# Substitutions in a minibinder directed against Hymenobacter TonB

The target was the energy transducer TonB from Hymenobacter.

Target sequence: MPVLQGGIVALRCLLYQNNQLGQPESGYPTGIVFVGFIIDTTGLVRDARILRGLHPALNTEALRLANLLNGRFMPARNNNRPVAVSFTLPVHFPALAPAGRKQQKRCASSFTANTR

Starting binder sequence: DDRRLHVFMLAGEFDGNPALRRQMYREALEIKKELKIKNIVLIPPPEEKLTAEDKKLLEQMREWGAQ

The predicted pose of the binder on its target:
């Protein structure tokens, strides 16, 4: 399994805080864009592409968000050898705040620390 | 190996909206079928938050590997 630095919470926080088209007032359709990419044997994000799109502008934003994950994975391993995996990431528009008070508080903490 | 593992990220921001979560699961299942993905791993939300319908959809996503 690829290992997310900071876990699922950090990943969702980064997506939520950086989604430039995540506001309901953007005038774009609502729904889910699915981005596929490869996490290579060094943990880098490669070959990001739209698996299921919603609107050209939202698709572009979803690709940008997926590429922000570059450098945040440890590679998956099989029998102690790093292996590449395909990864499917759903991105909702408008952006959804992380559920629960604990996760929302963690987002503020994590994002501020990473910008330093 | 003969197949690349395909990881589906199904946990996170959808956990508080069951209807949207089900829509996301159905669309993910369509992607699995369209791309003929066989070797999968799901990253699901905590089991205590899953409805019976959620569990059915997740099982359908796993069936290729189980069949």
């Amino acid at each position: 399994m690829p290992v997310l630095q900071g876990g699922i919470v950090a990943l969702r926080c980064l997506l939520y805080q950086n989604n430039q088209l995540g506001q309901p007032e953007s005038g774009y359709p609502t729904g889910i864009v699915f981005v596929g990419f490869i996490i290579d044997t060094t943990g880098l994000v490669r070959d990001a592409r739209i698996l299921r799109g919603l609107h050209p502008a939202l698709n572009t934003e979803a690709l940008r968000l997926a590429n922000l994950l570059n450098g945040r994975f440890m590679p998956a391993r099989n029998n102690n050898r790093p292996v590449a995996v395909s990864f499917t990431l759903p991105v909702h528009f408008p952006a959804l705040a992380p559920a629960g008070r604990k996760q929302q508080k963690r987002c503020a903490s994590s994002f501020t620390a990473n910008t330093r | 190996d003969d197949r690349r593992l395909h990881v589906f990220m199904l946990a996170g921001e959808f956990d508080g909206n069951p209807a949207l979560r089900r829509q996301m699961y159905r669309e993910a299942l369509e992607i699995k079928k369209e791309l003929k993905i066989k070797n999968i791993v799901l990253i699901p939300p905590p089991e205590e938050k899953l409805t019976a319908e959620d569990k059915k959809l997740l099982e359908q996503m796993r069936e290729w590997g189980a069949q």

All structures and outcomes reported here were computed with a structural model, and although plausible, they have not been measured.

## 1. Variant R4I

The binder substitution R4I caused a large decrease in predicted affinity. In the parent, Arg4 lay in the loop before the first strand, against target Ile38, Ala84, Val85 and Ser86. The variant could not be placed reliably on the target. A short, branched isoleucine may have lacked the reach of arginine across this patch.

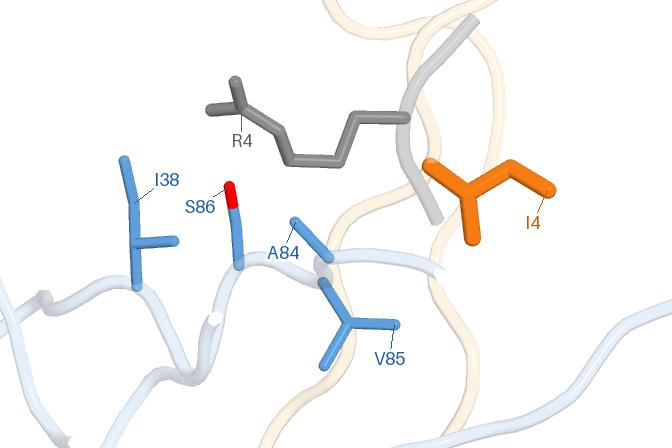
R4I superimposed on the parent's pose near target Ile38, Ala84, Val85 and Ser86, with the old side chain gray, the new one orange and target residues blue. The close-ups each come from a single predicted structure, whose polar contacts are dashed; the text goes by what most predictions agree on, which may be fewer bonds.

## 2. Variant H6L/M9T

With H6L and M9T together, the binder was predicted to bind far worse, and its position became uncertain. In the parent's first strand, His6 hydrogen-bonded to target Thr88, while Met9 paired with the Thr88 backbone and contacted target Leu11, Phe87, Leu89 and Pro90. Leucine cannot form a side-chain hydrogen bond and threonine is shorter than methionine, so either could have been responsible.

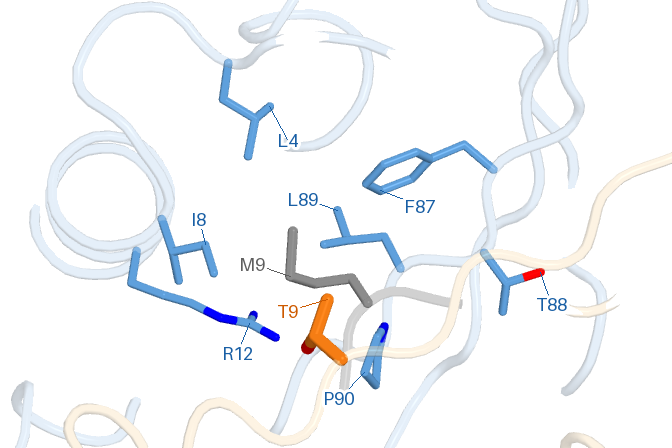
M9T superimposed on the parent's pose near target Phe87, Thr88, Leu89 and Pro90.

## 3. Variant E27D

E27D left predicted affinity essentially unchanged, and the parent was retained. Glu27, in the binder's first helix, had touched target Phe34 and formed a salt bridge with target Arg52. The shorter aspartate kept only the Phe34 contact. Either the bridge contributed little or shifts elsewhere, including new contacts with target Arg12, offset its loss.

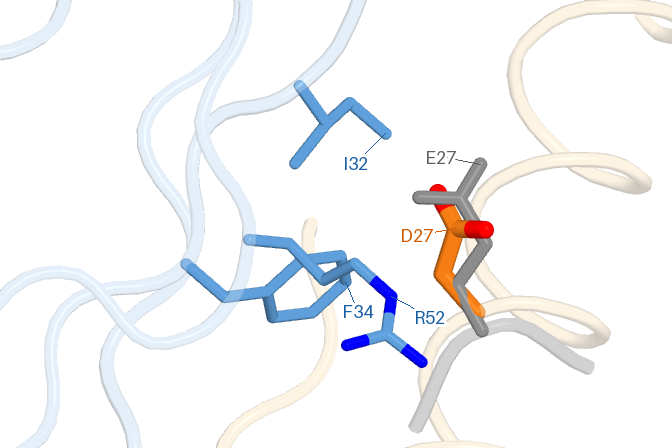
E27D with target Ile32, Phe34 and Arg52.

## 4. Variant M9Q/A11S

Combining M9Q with A11S gave a predicted gain, and this variant became the parent. Gln9 preserved the backbone pairing with target Thr88 and the contacts with target Leu11, Phe87 and Leu89, though not Pro90. Ser11, in the following loop, rested against target Ile8 as alanine had. Glutamine offers roughly methionine's reach with a polar tip, but these contacts did not explain the gain, and neither substitution could be credited alone.

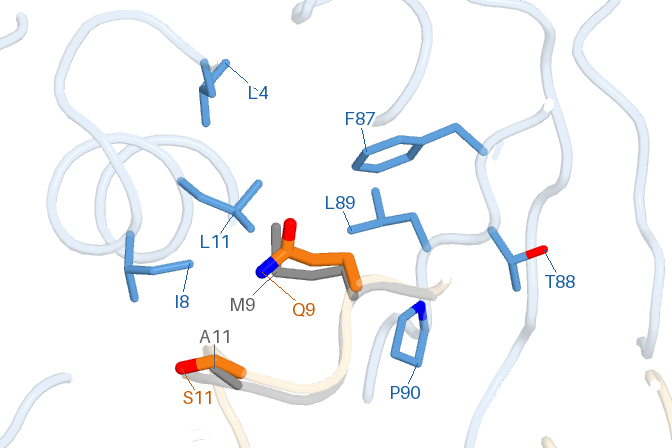
M9Q and A11S with target Ile8, Leu11, Phe87, Thr88 and Leu89.

## 5. Variant L5D/I31W

The predicted effect of L5D with I31W was strongly negative, with no dependable binding arrangement. The parent's Leu5 had contacted target Val85 and paired with the backbone of target Ser86, and its helical Ile31 had met target Phe34, Leu51 and Arg52. A charge beside valine or an oversized ring in the helix could each have disrupted the fit.

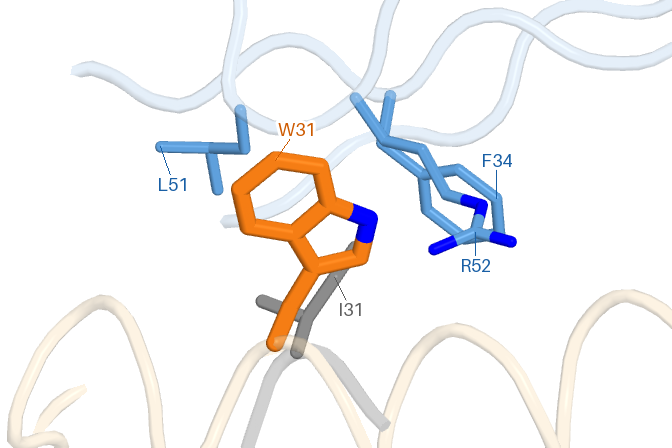
I31W superimposed on the parent's pose near target Phe34, Leu51 and Arg52.

## 6. Variant E13Y

Predicted affinity decreased with E13Y. From the binder's loop, Glu13 had contacted target Leu15 and Leu96 and hydrogen-bonded to the backbone of target His92 and Leu96. Tyrosine lay instead against target Arg12 and Pro90, without those bonds. A carboxylate is a good acceptor for backbone amides, and the new ring contacts apparently did not compensate.

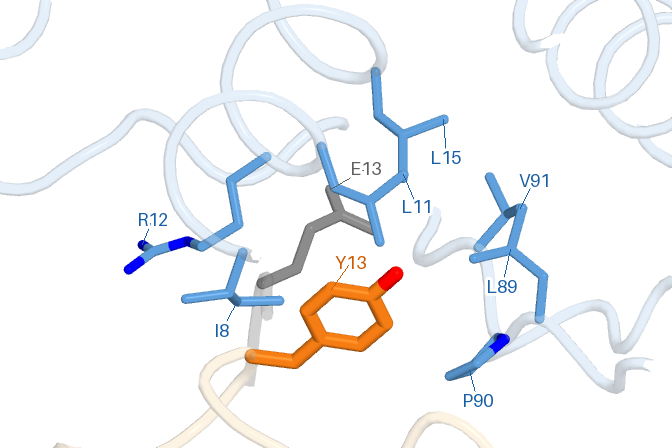
E13Y with target Arg12, Leu15 and Pro90.

## 7. Variant Q23L/L35Q

Q23L and L35Q jointly produced a large predicted loss, leaving the binder's placement unresolved. In the parent's first helix, Gln23 touched target Ile32 and Leu35 touched target Leu51. Leucine would seem compatible with Ile32, which made loss of the nonpolar pairing at position 35 the more natural explanation, although neither change was tested alone.

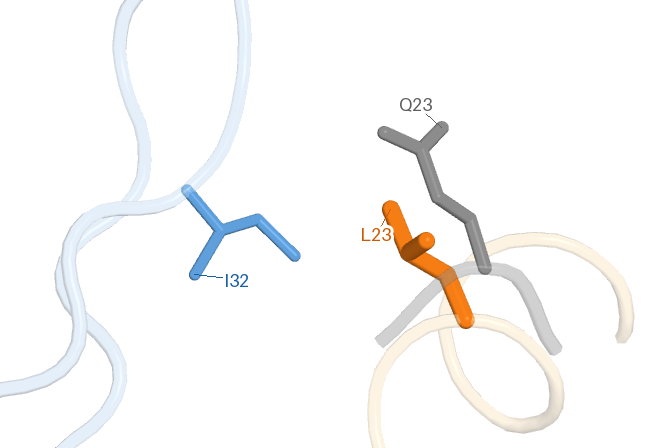
Q23L with target Ile32.

## 8. Variant F14D

The F14D variant was predicted to bind worse. The ring of binder Phe14 had extended from the loop onto target Ile32, Pro90 and His92, whereas aspartate only grazed target Leu96. Binder Gln23 also lost contact with Ile32. A small, charged side chain was probably unable to cover this largely nonpolar surface.

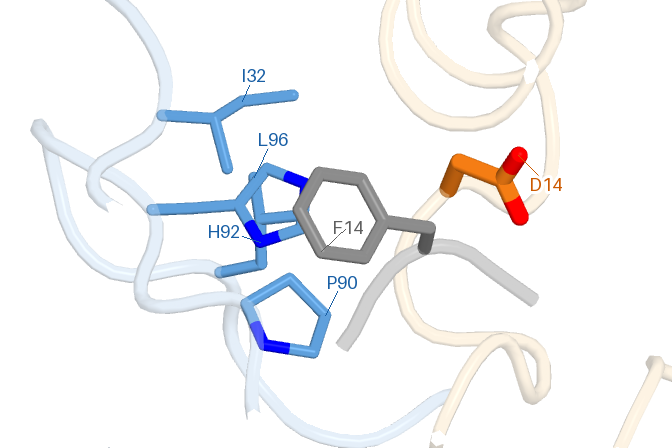
F14D with target Ile32, Pro90, His92 and Leu96.

## 9. Variant Q9K/V41I

Introducing Q9K and V41I decreased predicted affinity sharply, and no trustworthy complex emerged. Binder Gln9 had lain among target Leu11, Phe87 and Leu89, and Val41, in the second strand, had touched target Met1. A lysine charge in nonpolar surroundings seemed more disruptive than the extra carbon of isoleucine, but their effects were not separated.

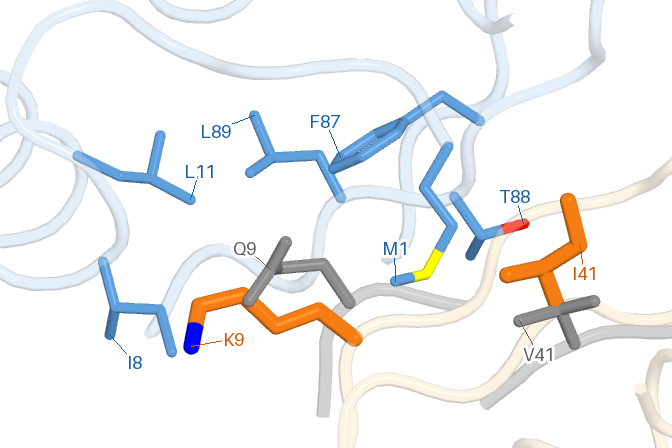
Q9K and V41I with target Met1, Leu11, Phe87 and Leu89.

## 10. Variant V7E

For V7E, the predicted effect was strongly negative. Binder Val7 had paired with the backbone of target Ser86 and Thr88 while its side chain met target Pro2, Val85 and Phe87. The variant adopted no well-defined position. Glutamate probably both introduced a charge into a hydrophobic site and supported the strand less well than valine.

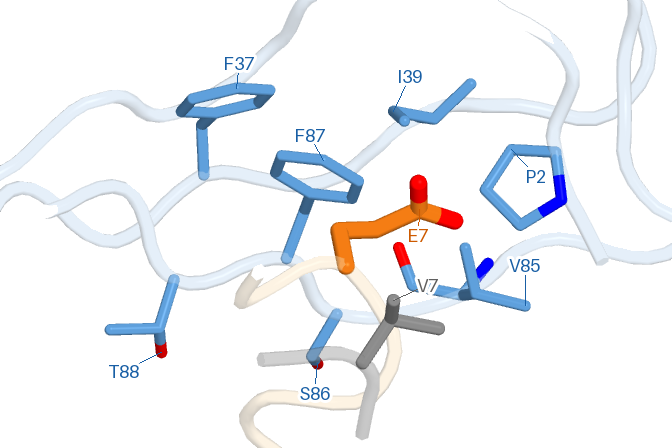
V7E superimposed on the parent's pose near target Pro2, Val85, Ser86, Phe87 and Thr88.

## 11. Variant F8L

A large predicted loss followed F8L, along with an uncertain binding geometry. Binder Phe8 had touched only target Thr88, which hardly accounted for so great an effect. Its ring may also have supported the binder's own fold and held the first strand in place.

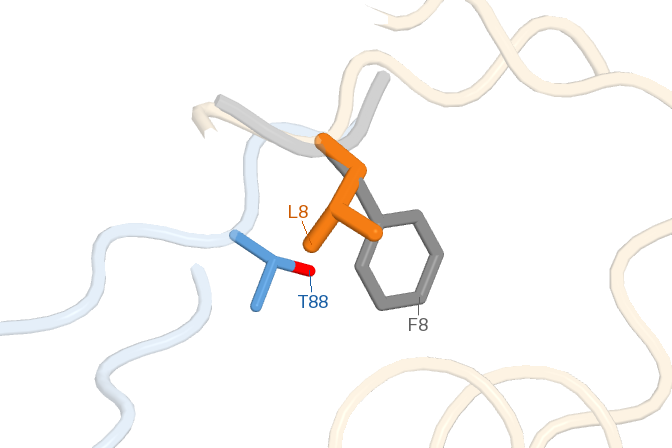
F8L with target Thr88.

## 12. Variant G16D

G16D increased predicted affinity, and the variant replaced the parent. Gly16, in the binder's loop, had made no persistent contact with the target. Aspartate formed a salt bridge with target Arg12, and binder Gly12 gained a backbone hydrogen bond to the same arginine. The added charge probably helped anchor the loop to this target helix.

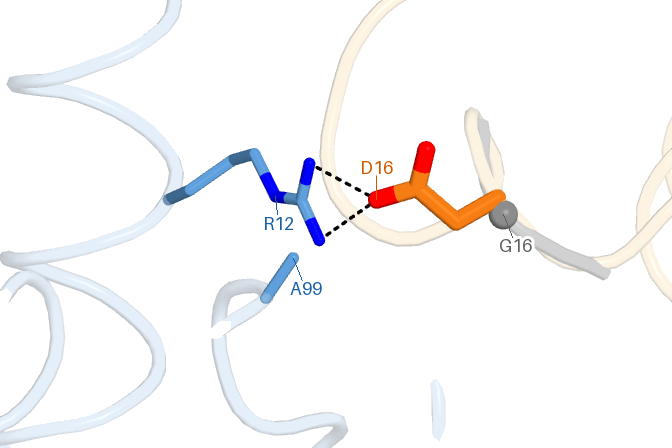
G16D with target Arg12 and Ala99.

## 13. Variant I31L

The predicted effect of I31L was neutral, and it was not carried forward. Leucine kept the helix's contacts with target Phe34 and Leu51 but no longer reached target Arg52. Binder Ala28 gained contact with Phe34, while binder His6 lost its hydrogen bond to target Thr88. A similarly sized aliphatic residue appeared to serve equally well.

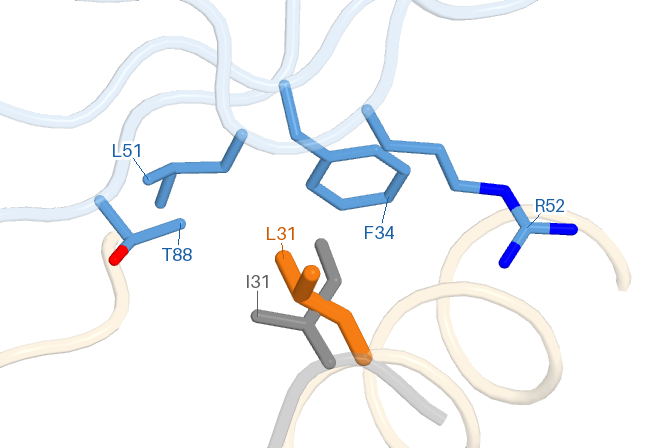
I31L with target Phe34, Leu51, Arg52 and Thr88.

## 14. Variant E13Y on the Asp16 parent

On the updated parent, E13Y was predicted to bind far worse. Tyrosine retained contact with target Leu15 and Leu96 and added target Arg12, but glutamate's hydrogen bonds to the target backbone were again lost. Binder Leu20 also parted from Leu96. Packing alone seemed an inadequate replacement for the carboxylate's interactions.

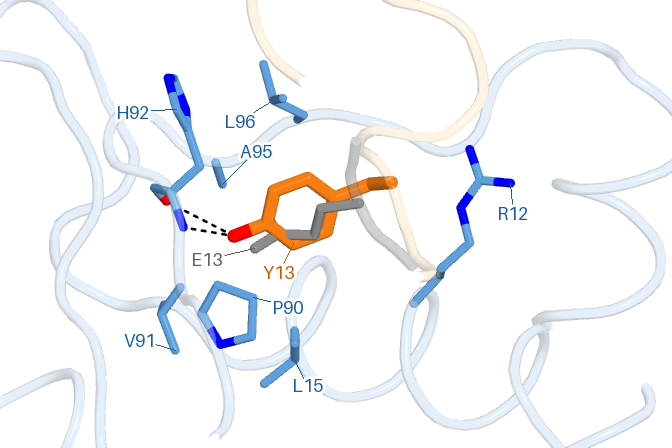
E13Y with target Arg12, Leu15, His92 and Leu96.

## 15. Variant E13Y/E27Q

Pairing E13Y with E27Q gave a large predicted loss. Binder Tyr13 kept a hydrogen bond to the backbone of target His92 but not Leu96, and it contacted target Arg12, which lost its salt bridge with binder Asp16. Gln27 still touched target Phe34 and Arg52, without a salt bridge. Because E13Y alone had a comparable effect, tyrosine was the likelier cause.

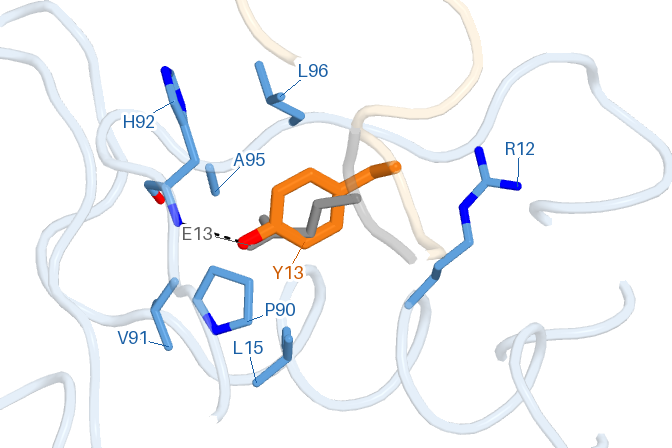
E13Y with target Arg12, Leu15, His92, Ala95 and Leu96.

## 16. Variant E13Y/L20E

Predicted affinity decreased greatly when E13Y was combined with L20E. Binder Tyr13 exchanged the glutamate's contacts for packing and a backbone hydrogen bond at target Pro90. In the first helix, Leu20 had rested on target His92 and Leu96, but Glu20 made no lasting contact. The salt bridge from binder Asp16 also disappeared. Tyrosine could have sufficed for the loss, leaving the cost of L20E unknown.

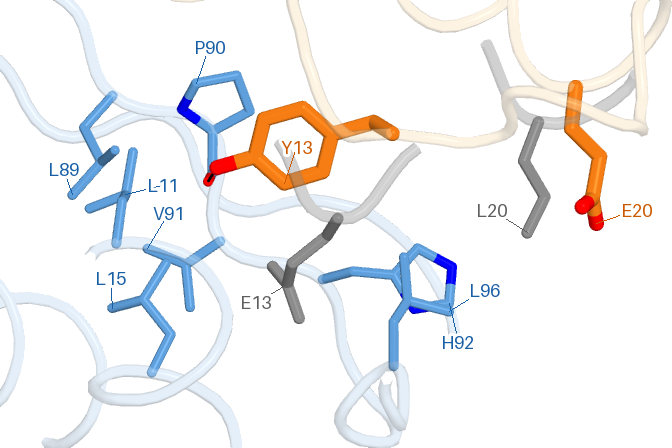
E13Y and L20E with target Leu15, Pro90, His92 and Leu96.

## 17. Variant E27Q

Alone, E27Q made no appreciable difference to predicted affinity, and the parent was kept. Like aspartate, glutamine at this helix position maintained contact with target Phe34 while giving up target Arg52. This suggested that the salt bridge was dispensable and supported attributing the E13Y/E27Q loss to tyrosine.

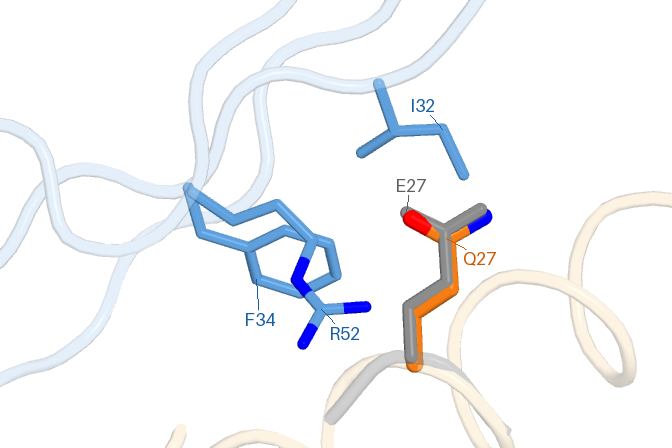
E27Q with target Ile32, Phe34 and Arg52.

## 18. The final design and the preferences of the target

The best design was variant 12, which carried M9Q, A11S and G16D. It had a confidently modelled interface and was predicted to bind far better than the starting binder.

Final binder sequence: DDRRLHVFQLSGEFDDNPALRRQMYREALEIKKELKIKNIVLIPPPEEKLTAEDKKLLEQMREWGAQ

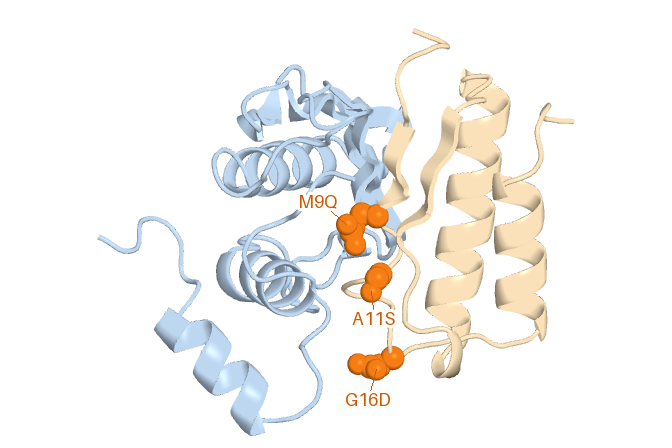
The final complex, with the target pale blue, the binder pale orange and side chains that differ from the start shown as orange spheres.

The predictions favored a binder whose residues 5 to 9 paired with the target strand at Ser86 and Thr88. Along this segment they preferred a long arginine at position 4, a nonpolar valine at 7 and an aromatic ring at 8. Glutamine at 9 with serine at 11 was favorable as a pair.

In the binder's loop, the predictions favored glutamate at 13 for the backbone of target His92 and Leu96, phenylalanine at 14 over target Ile32 and Pro90, and aspartate at 16 opposite target Arg12. The helix covered target Phe34 and Leu51, accepting isoleucine or leucine at 31 and glutamate, aspartate or glutamine at 27.

The modelled losses argued against isoleucine at binder position 4, leucine at 8, tyrosine at 13, and acidic residues at the nonpolar positions 7 and 14. The pairs H6L/M9T, L5D/I31W, Q23L/L35Q and Q9K/V41I were also disfavored, although the responsible substitution in each remained unidentified.